# Nanobody mutations at a strand-and-helix site on a DUF2750 protein

A tryptophan on a target helix stood out at the modelled site, lying among nonpolar side chains near an acidic rim and a stretch of exposed strand. The target was a bacterial DUF2750 domain-containing protein, and the binder was a 119-residue nanobody.

Target sequence: MLLDRATCDANHRRFIERVVEKEMVWYLSHPAGVANSVSNDDEETTVLMFWSDRAYATRARSNGFEDYEETSMDLFDFLFRWLPGMSEDGVLAGTNWTGDLIGVECDPFELREEIESEMPVELQQNHKDRYDALNK

Starting nanobody: QVQLVESGGGLVQAGGTLKLSCAASGSIFSINEVAWYRQAPGKQRELVASITEYGRTDYADSVKGRFTISKDNAENTLYLRMNSLKPEDTAVYYCKAIGVDLYEATYYWGQGTQVTVSS

Folding the sequences together gives this model.
Amino acid sequence: MLLDRATCDANHRRFIERVVEKEMVWYLSHPAGVANSVSNDDEETTVLMFWSDRAYATRARSNGFEDYEETSMDLFDFLFRWLPGMSEDGVLAGTNWTGDLIGVECDPFELREEIESEMPVELQQNHKDRYDALNK
Amino acid sequence: QVQLVESGGGLVQAGGTLKLSCAASGSIFSINEVAWYRQAPGKQRELVASITEYGRTDYADSVKGRFTISKDNAENTLYLRMNSLKPEDTAVYYCKAIGVDLYEATYYWGQGTQVTVSS
């Protein structure tokens, strides 16, 4: 079943809300790397896929990722290590894609801004303090 | 290299408590996620609980409220406190650590420790 744009947008919005709430991001990992796909707009552009909930990552395994494992990271690591690195590499983020690998493709910098705009001030300050401690 | 060694398993009556430990022989602090898995006879291995570098946790629905994952970074040790044990919790429990960057992952598995819960 093909998802319409409204459903993809709702899945993306849920990603933003829940990663802020849980302070965790899920992905699928394998010794060869992380689960990825190609962009619908550019077959030479890689999309790395991320989920707000472990169960969503589990459902996506059924489409070519059966030997991958659900893996999580801190939201801090996602925002300050992964998204900046993806931006440098020209890699996009897919947020809460379905098992059919359909969903919103995000520029990493814009995704970080969107997530941070939803974060409570206290969480933003906590992240700033962690970043400053790592860079001393 | 990181080596993981589980301990603390054994035979316990239903309703009992066990605390599993997983000692790492190398630096585990560079690893993004550490977790406990279990495998019952004839079943696939399943995630029980995970904990991130900064302490965010996730639990399988079947163990929520009964099990607690924790770690001691100074002792380089991962723990699983299991309360209110049920016969359904009988399994080999494995410690796992994973370090991932964008392009490769390194997996470390322990050899497992048996937990048997008698009714």
């Amino acid at each position: 079943m093909l998802l319409d744009r409204a459903t993809c947008d709702a899945n993306h919005r849920r990603f933003i809300e829940r990663v802020v709430e849980k302070e965790m991001v899920w992905y699928l990992s394998h010794p060869a790397g992380v689960a990825n796909s190609v962009s619908n707009d550019d077959e030479e552009t890689t999309v790395l896929m991320f989920w707000s909930d472990r169960a969503y990552a589990t459902r996506a395994r059924s489409n070519g990722f059966e030997d991958y494992e659900e893996t999580s990271m801190d939201l801090f690591d996602f925002l300050f290590r992964w998204l900046p690195g993806m931006s440098e590499d020209g890699v996009l983020a897919g947020t809460n894609w379905t098992g059919d690998l359909i969903g919103v493709e995000c520029d990493p910098f814009e995704l970080r801004e969107e997530i941070e705009s939803e974060m409570p001030v206290e969480l933003q300050q906590n992240h700033k303090d962690r970043y400053d401690a790592l860079n001393k | 290299q990181v080596q993981l060694v589980e301990s603390g398993g054994g035979l316990v009556q239903a309703g009992g408590t066990l605390k599993l430990s997983c000692a790492a022989s190398g630096s585990i602090f560079s690893i993004n996620e550490v977790a406990w898995y279990r495998q019952a006879p004839g079943k696939q291995r399943e995630l029980v609980a995970s904990i991130t570098e900064y302490g965010r946790t996730d639990y399988a629905d079947s163990v929520k409220g009964r099990f607690t994952i924790s770690k001691d970074n100074a002792e380089n040790t991962l723990y699983l406190r299991m309360n209110s044990l049920k016969p359904e919790d009988t399994a080999v429990y494995y410690c796992k650590a994973i370090g991932v960057d964008l392009y490769e992952a390194t997996y470390y598995w322990g050899q497992g420790t048996q937990v048997t819960v008698s009714s």

Nothing was measured in the laboratory; every structure and effect described here was a computed prediction. Each variant carried mutations in the parent, the best nanobody up to that point. Numbering is sequential along each chain and follows no antibody scheme.

## The CDR2 and CDR3 contacts

Tyr54Arg with Ala105Val was a poorer predicted binder, and the starting design remained the parent. Binder Tyr54 in CDR2 had packed against target Asp74, Phe76 and Arg130, while Ala105 in CDR3 made only glancing contact. An arginine facing target Arg130 may have been repelled, but the variant could not be placed reliably.

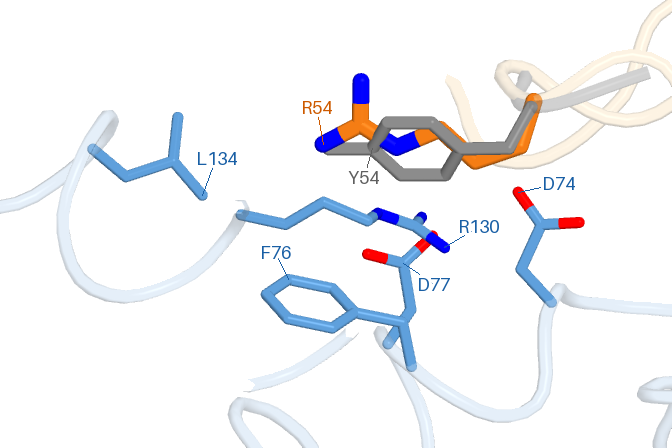
Tyr54Arg near target Asp74, Phe76 and Arg130, with the old side chain gray, the new one orange and target residues blue. Throughout, dashed lines are the polar contacts of just the one model drawn; the discussion ignores those that don't recur across predictions.

Arg56Gly with Ala105Ile ranked better and became the parent. Glycine gave up most of CDR2's packing at position 56, against target Glu23 and Met24. The larger Ile105 settled against target Ser29, His30, Gly33 and Val34, plausibly filling space that alanine had left open, although neither mutation was tested alone.

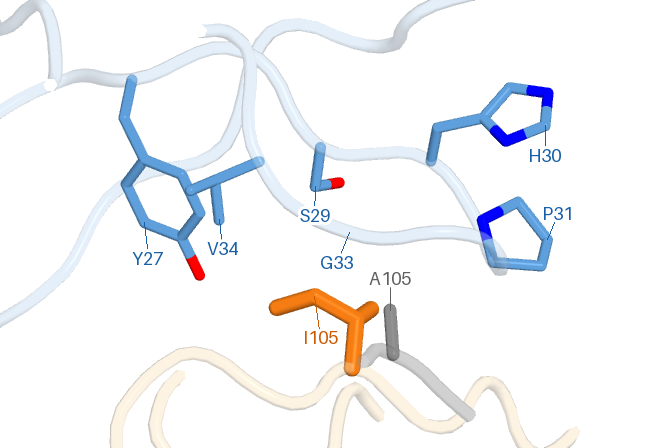
Ala105Ile near target Ser29, His30, Gly33 and Val34.

Tyr107Leu was predicted to impair binding severely and was set aside. This CDR3 tyrosine had hydrogen-bonded to target Ser29 and packed against His30, Pro31 and Glu69. Leucine lacks the hydroxyl, which may have mattered in this parent, but no dependable pose emerged.

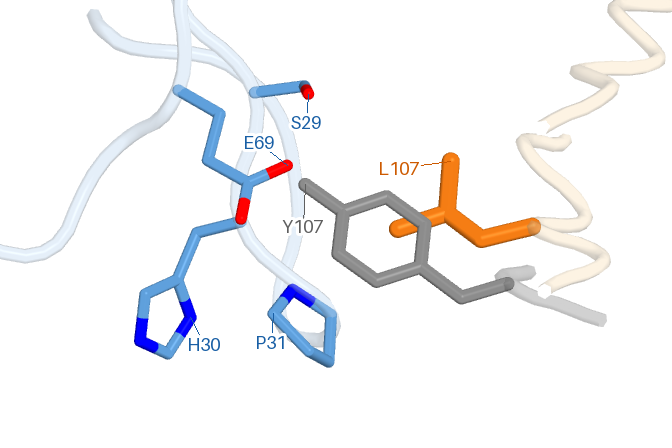
Tyr107Leu near target Ser29, His30, Pro31 and Glu69.

Glu53Val with Val100Tyr ranked worse than the parent, leaving the binding mode uncertain. Binder Glu53 had bonded to target Asp74 through its backbone, and Val100 had rested on target Trp82. A tyrosine may have been too bulky there, though either mutation could have been responsible.

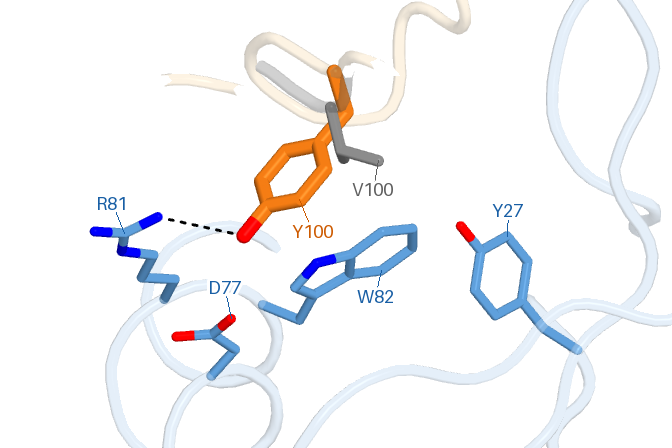
Val100Tyr near target Tyr27, Arg81 and Trp82.

Ser50Tyr was a far poorer predicted binder and was dropped. The small CDR2 serine had only grazed target Trp26. No reliable complex was obtained, so crowding by the new ring remained a conjecture.

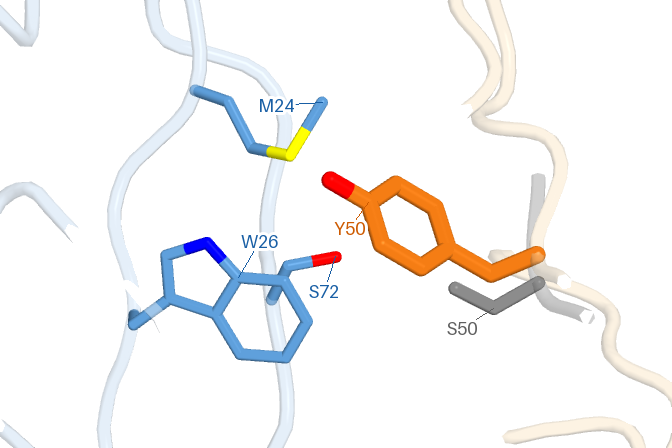
Ser50Tyr near target Met24, Trp26 and Ser72.

## CDR3 from the acidic rim to the strand

Leu102Arg with Tyr107Leu was predicted to improve binding, and both mutations were carried forward. Binder Leu102 had made little contact, whereas arginine formed salt bridges with target Glu88 and Asp89 and a hydrogen bond to the Gly85 backbone. Leu107 lost the bonds to target Ser29 but still packed on His30 and Pro31. Because Tyr107Leu alone had ranked far worse in the same parent, the gain depended on Arg102, probably through its charge match with the rim.

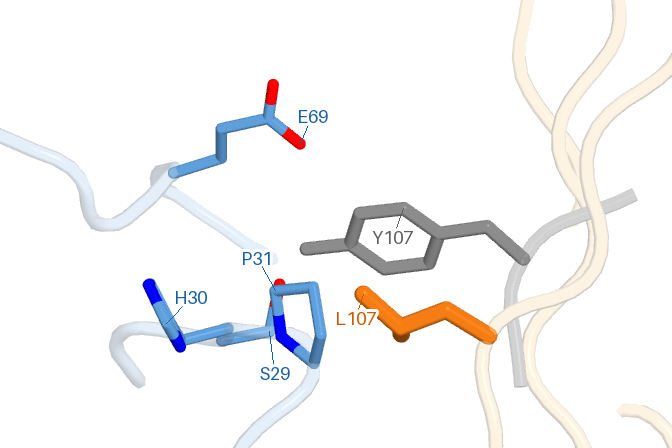
Tyr107Leu near target Ser29, His30, Pro31 and Glu69.

Ile98Thr ranked far better and gave the next parent. Both side chains packed against target Thr71 at this CDR3 position, and binder Thr52 regained contact with target Ser72. A smaller, more polar residue may have sat more easily against the strand, but the contacts did not explain so large an effect.

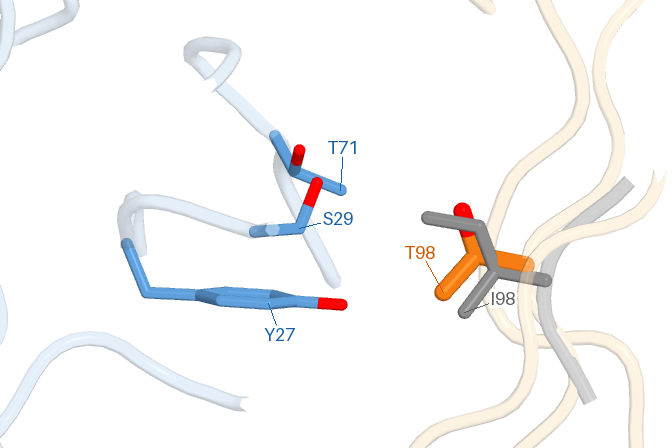
Ile98Thr near target Tyr27, Ser29 and Thr71.

## CDR1 and the flanking loops

Glu33His with Tyr103Arg was expected to hurt greatly and was not kept. Binder Glu33 in CDR1 had hydrogen-bonded to the backbone and side chain of target Ser72. Tyr103 in CDR3 had filled a largely nonpolar pocket including target Leu48, Trp82, Met86 and Val91, while bonding to Asp89. A charge might fit that pocket poorly, but without a credible pose the two effects could not be separated.

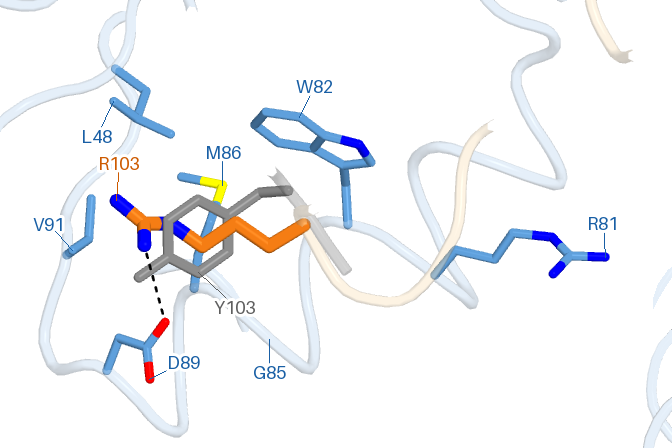
Tyr103Arg near target Leu48, Trp82, Met86, Asp89 and Val91.

Ser30Trp with Asp58Gln also ranked far worse than the parent. In CDR1, tryptophan replaced a hydrogen bond to target Arg81 with packing on Asp77 and Arg81. In CDR2, neutral glutamine stayed against target Trp26 but lost the salt bridge to Arg54, and binder Tyr59 lost its backbone bond to that arginine. The new packing apparently did not repay these polar losses.

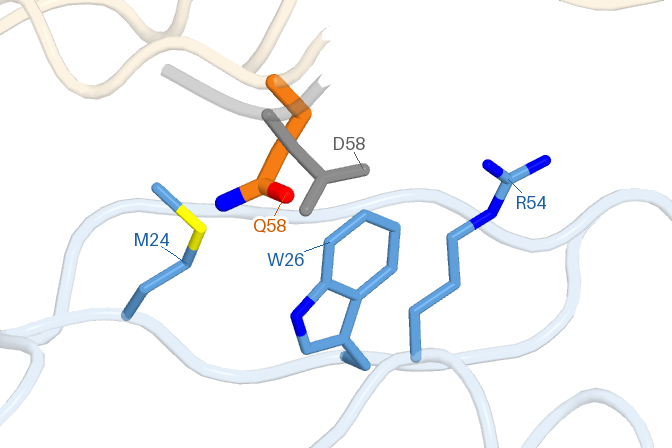
Asp58Gln near target Met24, Trp26 and Arg54.

Phe29Ala with Ile105Pro left the ranking about unchanged, so the parent stayed. Binder position 29 in CDR1 had no stable target contact in either form. Proline retained packing on target Tyr27, Val34 and Trp82 but lost Ser29 and Gly33. New framework contacts with target Arg61 and Glu66 may have offset this and the loss of some CDR1 hydrogen bonds.

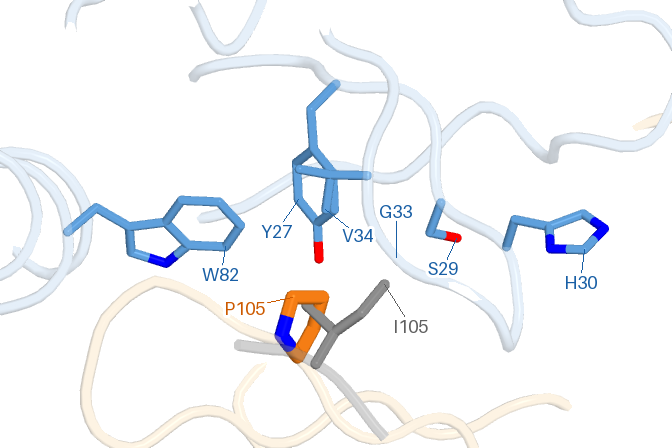
Ile105Pro near target Tyr27, Val34 and Trp82.

## The target strand and the adjoining aspartate

Lys96Pro was predicted to impair binding sharply and was discarded. At the base of CDR3, the lysine had hydrogen-bonded to target Ser29 and Thr71. Proline cannot make those bonds and may also have distorted the binder's strand, though the variant's position was unresolved.

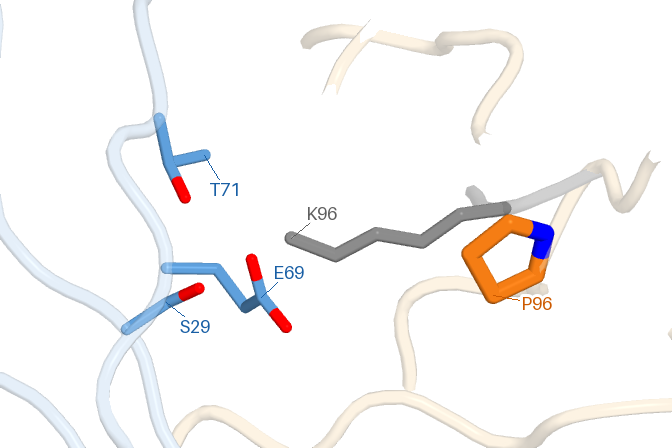
Lys96Pro laid onto the parent's pose, near target Ser29, Glu69 and Thr71.

Glu33Asp with Leu107Asn was a much poorer predicted binder than the parent, with no trustworthy pose. The shorter aspartate may have failed to reach target Ser72, and polar asparagine may have been a poor substitute for leucine against target His30 and Pro31.

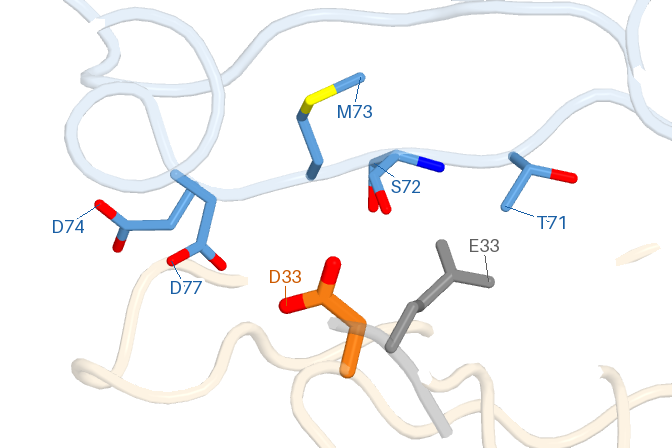
Glu33Asp near target Thr71, Ser72 and Met73.

Tyr54Pro with Lys96Gly ranked far worse and was rejected. Binder Pro54 still touched target Asp74 but, lacking an amide hydrogen, no longer bonded to it, and packing on Phe76 and Arg130 disappeared. Gly96 made no lasting contact. Two anchoring points were thus weakened together, and their shares of the loss were unknown.

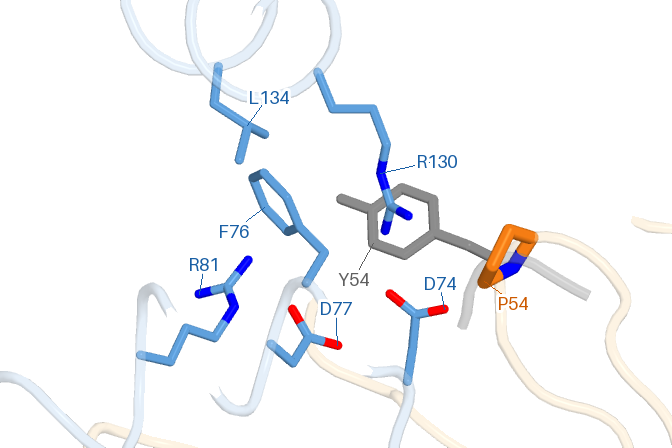
Tyr54Pro near target Asp74, Phe76 and Arg130.

Glu53Thr made no appreciable difference to predicted binding and was not adopted. Threonine preserved the backbone hydrogen bond to target Asp74. Removing the charge eliminated both a salt bridge with target Arg81 and likely repulsion from Asp74 and Asp77, effects that may have cancelled.

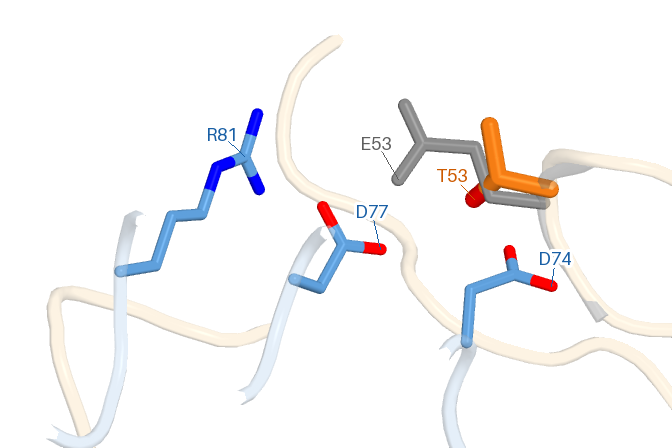
Glu53Thr near target Asp74, Asp77 and Arg81.

## The two tryptophan surfaces and their surroundings

Asp58Tyr with Tyr103Trp ranked about level with the parent, which was retained. Binder Tyr58 packed on target Trp26 and Arg54, exchanging the salt bridge for a hydrogen bond. Trp103 reproduced the tyrosine's pocket contacts, including target Trp82 and the bond to Asp89, suggesting that either aromatic could serve.

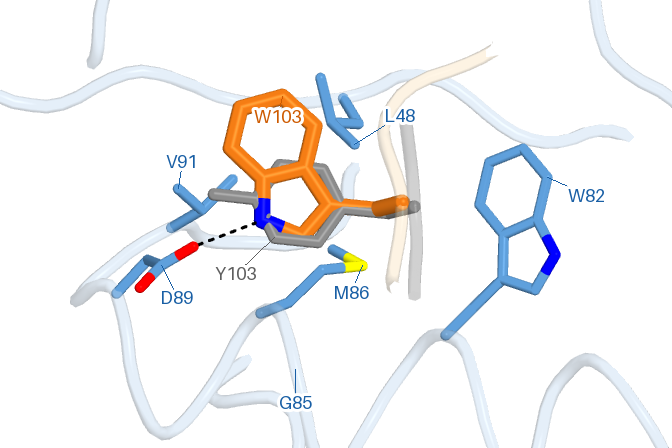
Tyr103Trp near target Leu48, Trp82, Met86, Asp89 and Val91.

Asp58Trp with Ile105Pro was expected to hurt and was not carried forward. Binder Trp58 packed on target Trp26 and Arg54 without a polar bond, and Pro105 kept only target Val34. Since Pro105 had been tolerated in another pairing, the lost salt bridge was a plausible but unproven cause.

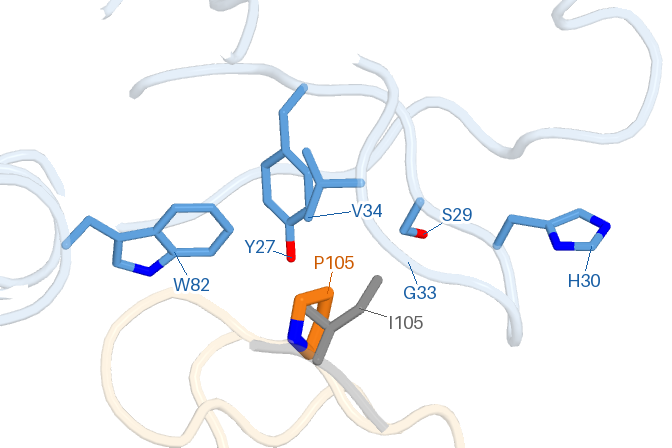
Ile105Pro near target Tyr27, Val34 and Trp82.

Thr52Ile with Asp58Glu ranked far worse than the parent. In CDR2, isoleucine added packing on target Met24 but removed the hydroxyl that had bonded to Asp74. Glu58 kept the negative charge yet lost contact with target Arg54, suggesting that side-chain length mattered as well as charge.

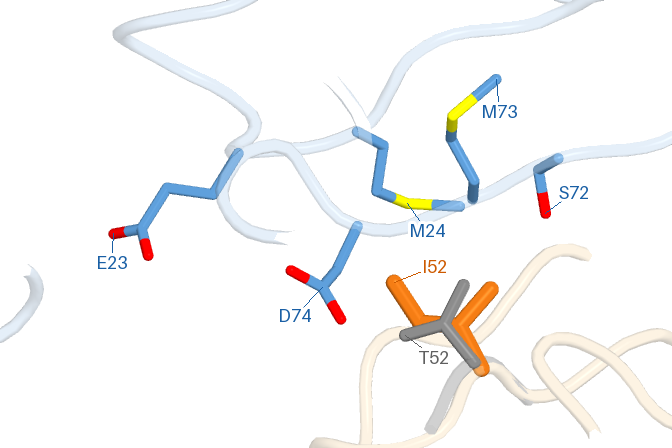
Thr52Ile near target Met24, Ser72, Met73 and Asp74.

## What the predictions favored at this site

The best design carried Arg56Gly, Ile98Thr, Leu102Arg, Ala105Ile and Tyr107Leu. It ranked far better than the start, and its interface was predicted with confidence.

Best nanobody: QVQLVESGGGLVQAGGTLKLSCAASGSIFSINEVAWYRQAPGKQRELVASITEYGGTDYADSVKGRFTISKDNAENTLYLRMNSLKPEDTAVYYCKATGVDRYEITLYWGQGTQVTVSS

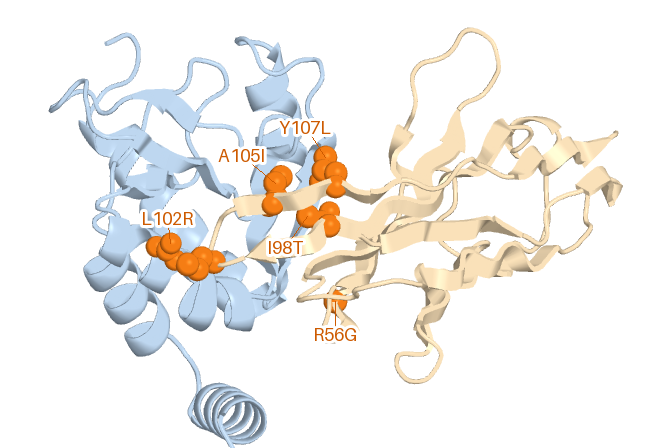
The whole final complex, with the target pale blue, the binder pale orange and side chains that differ from the start shown as orange spheres.

In CDR3, the predictions favored threonine at 98 against target Thr71, arginine at 102 facing Glu88 and Asp89, and lysine at 96 bonding to Ser29 and Thr71. They also favored a hydrogen-bonding aromatic at 103 in the Trp82 pocket and nonpolar residues at 100, 105 and 107, with leucine at 107 supported only alongside Arg102.

In CDR1 and CDR2, the preferred designs kept Glu33 on target Ser72, Thr52 and Tyr54 around target Asp74, and a residue at 58 able to bond to target Arg54, either aspartate or tyrosine. Much of this evidence came from paired mutations. Position 53 accepted either glutamate or threonine, with its backbone bond intact.

The clearest things to avoid were a bulky ring at binder position 50 and proline at 96. More tentatively, the predictions disfavored trading polar bonds at 30, 52 or 58 for extra packing.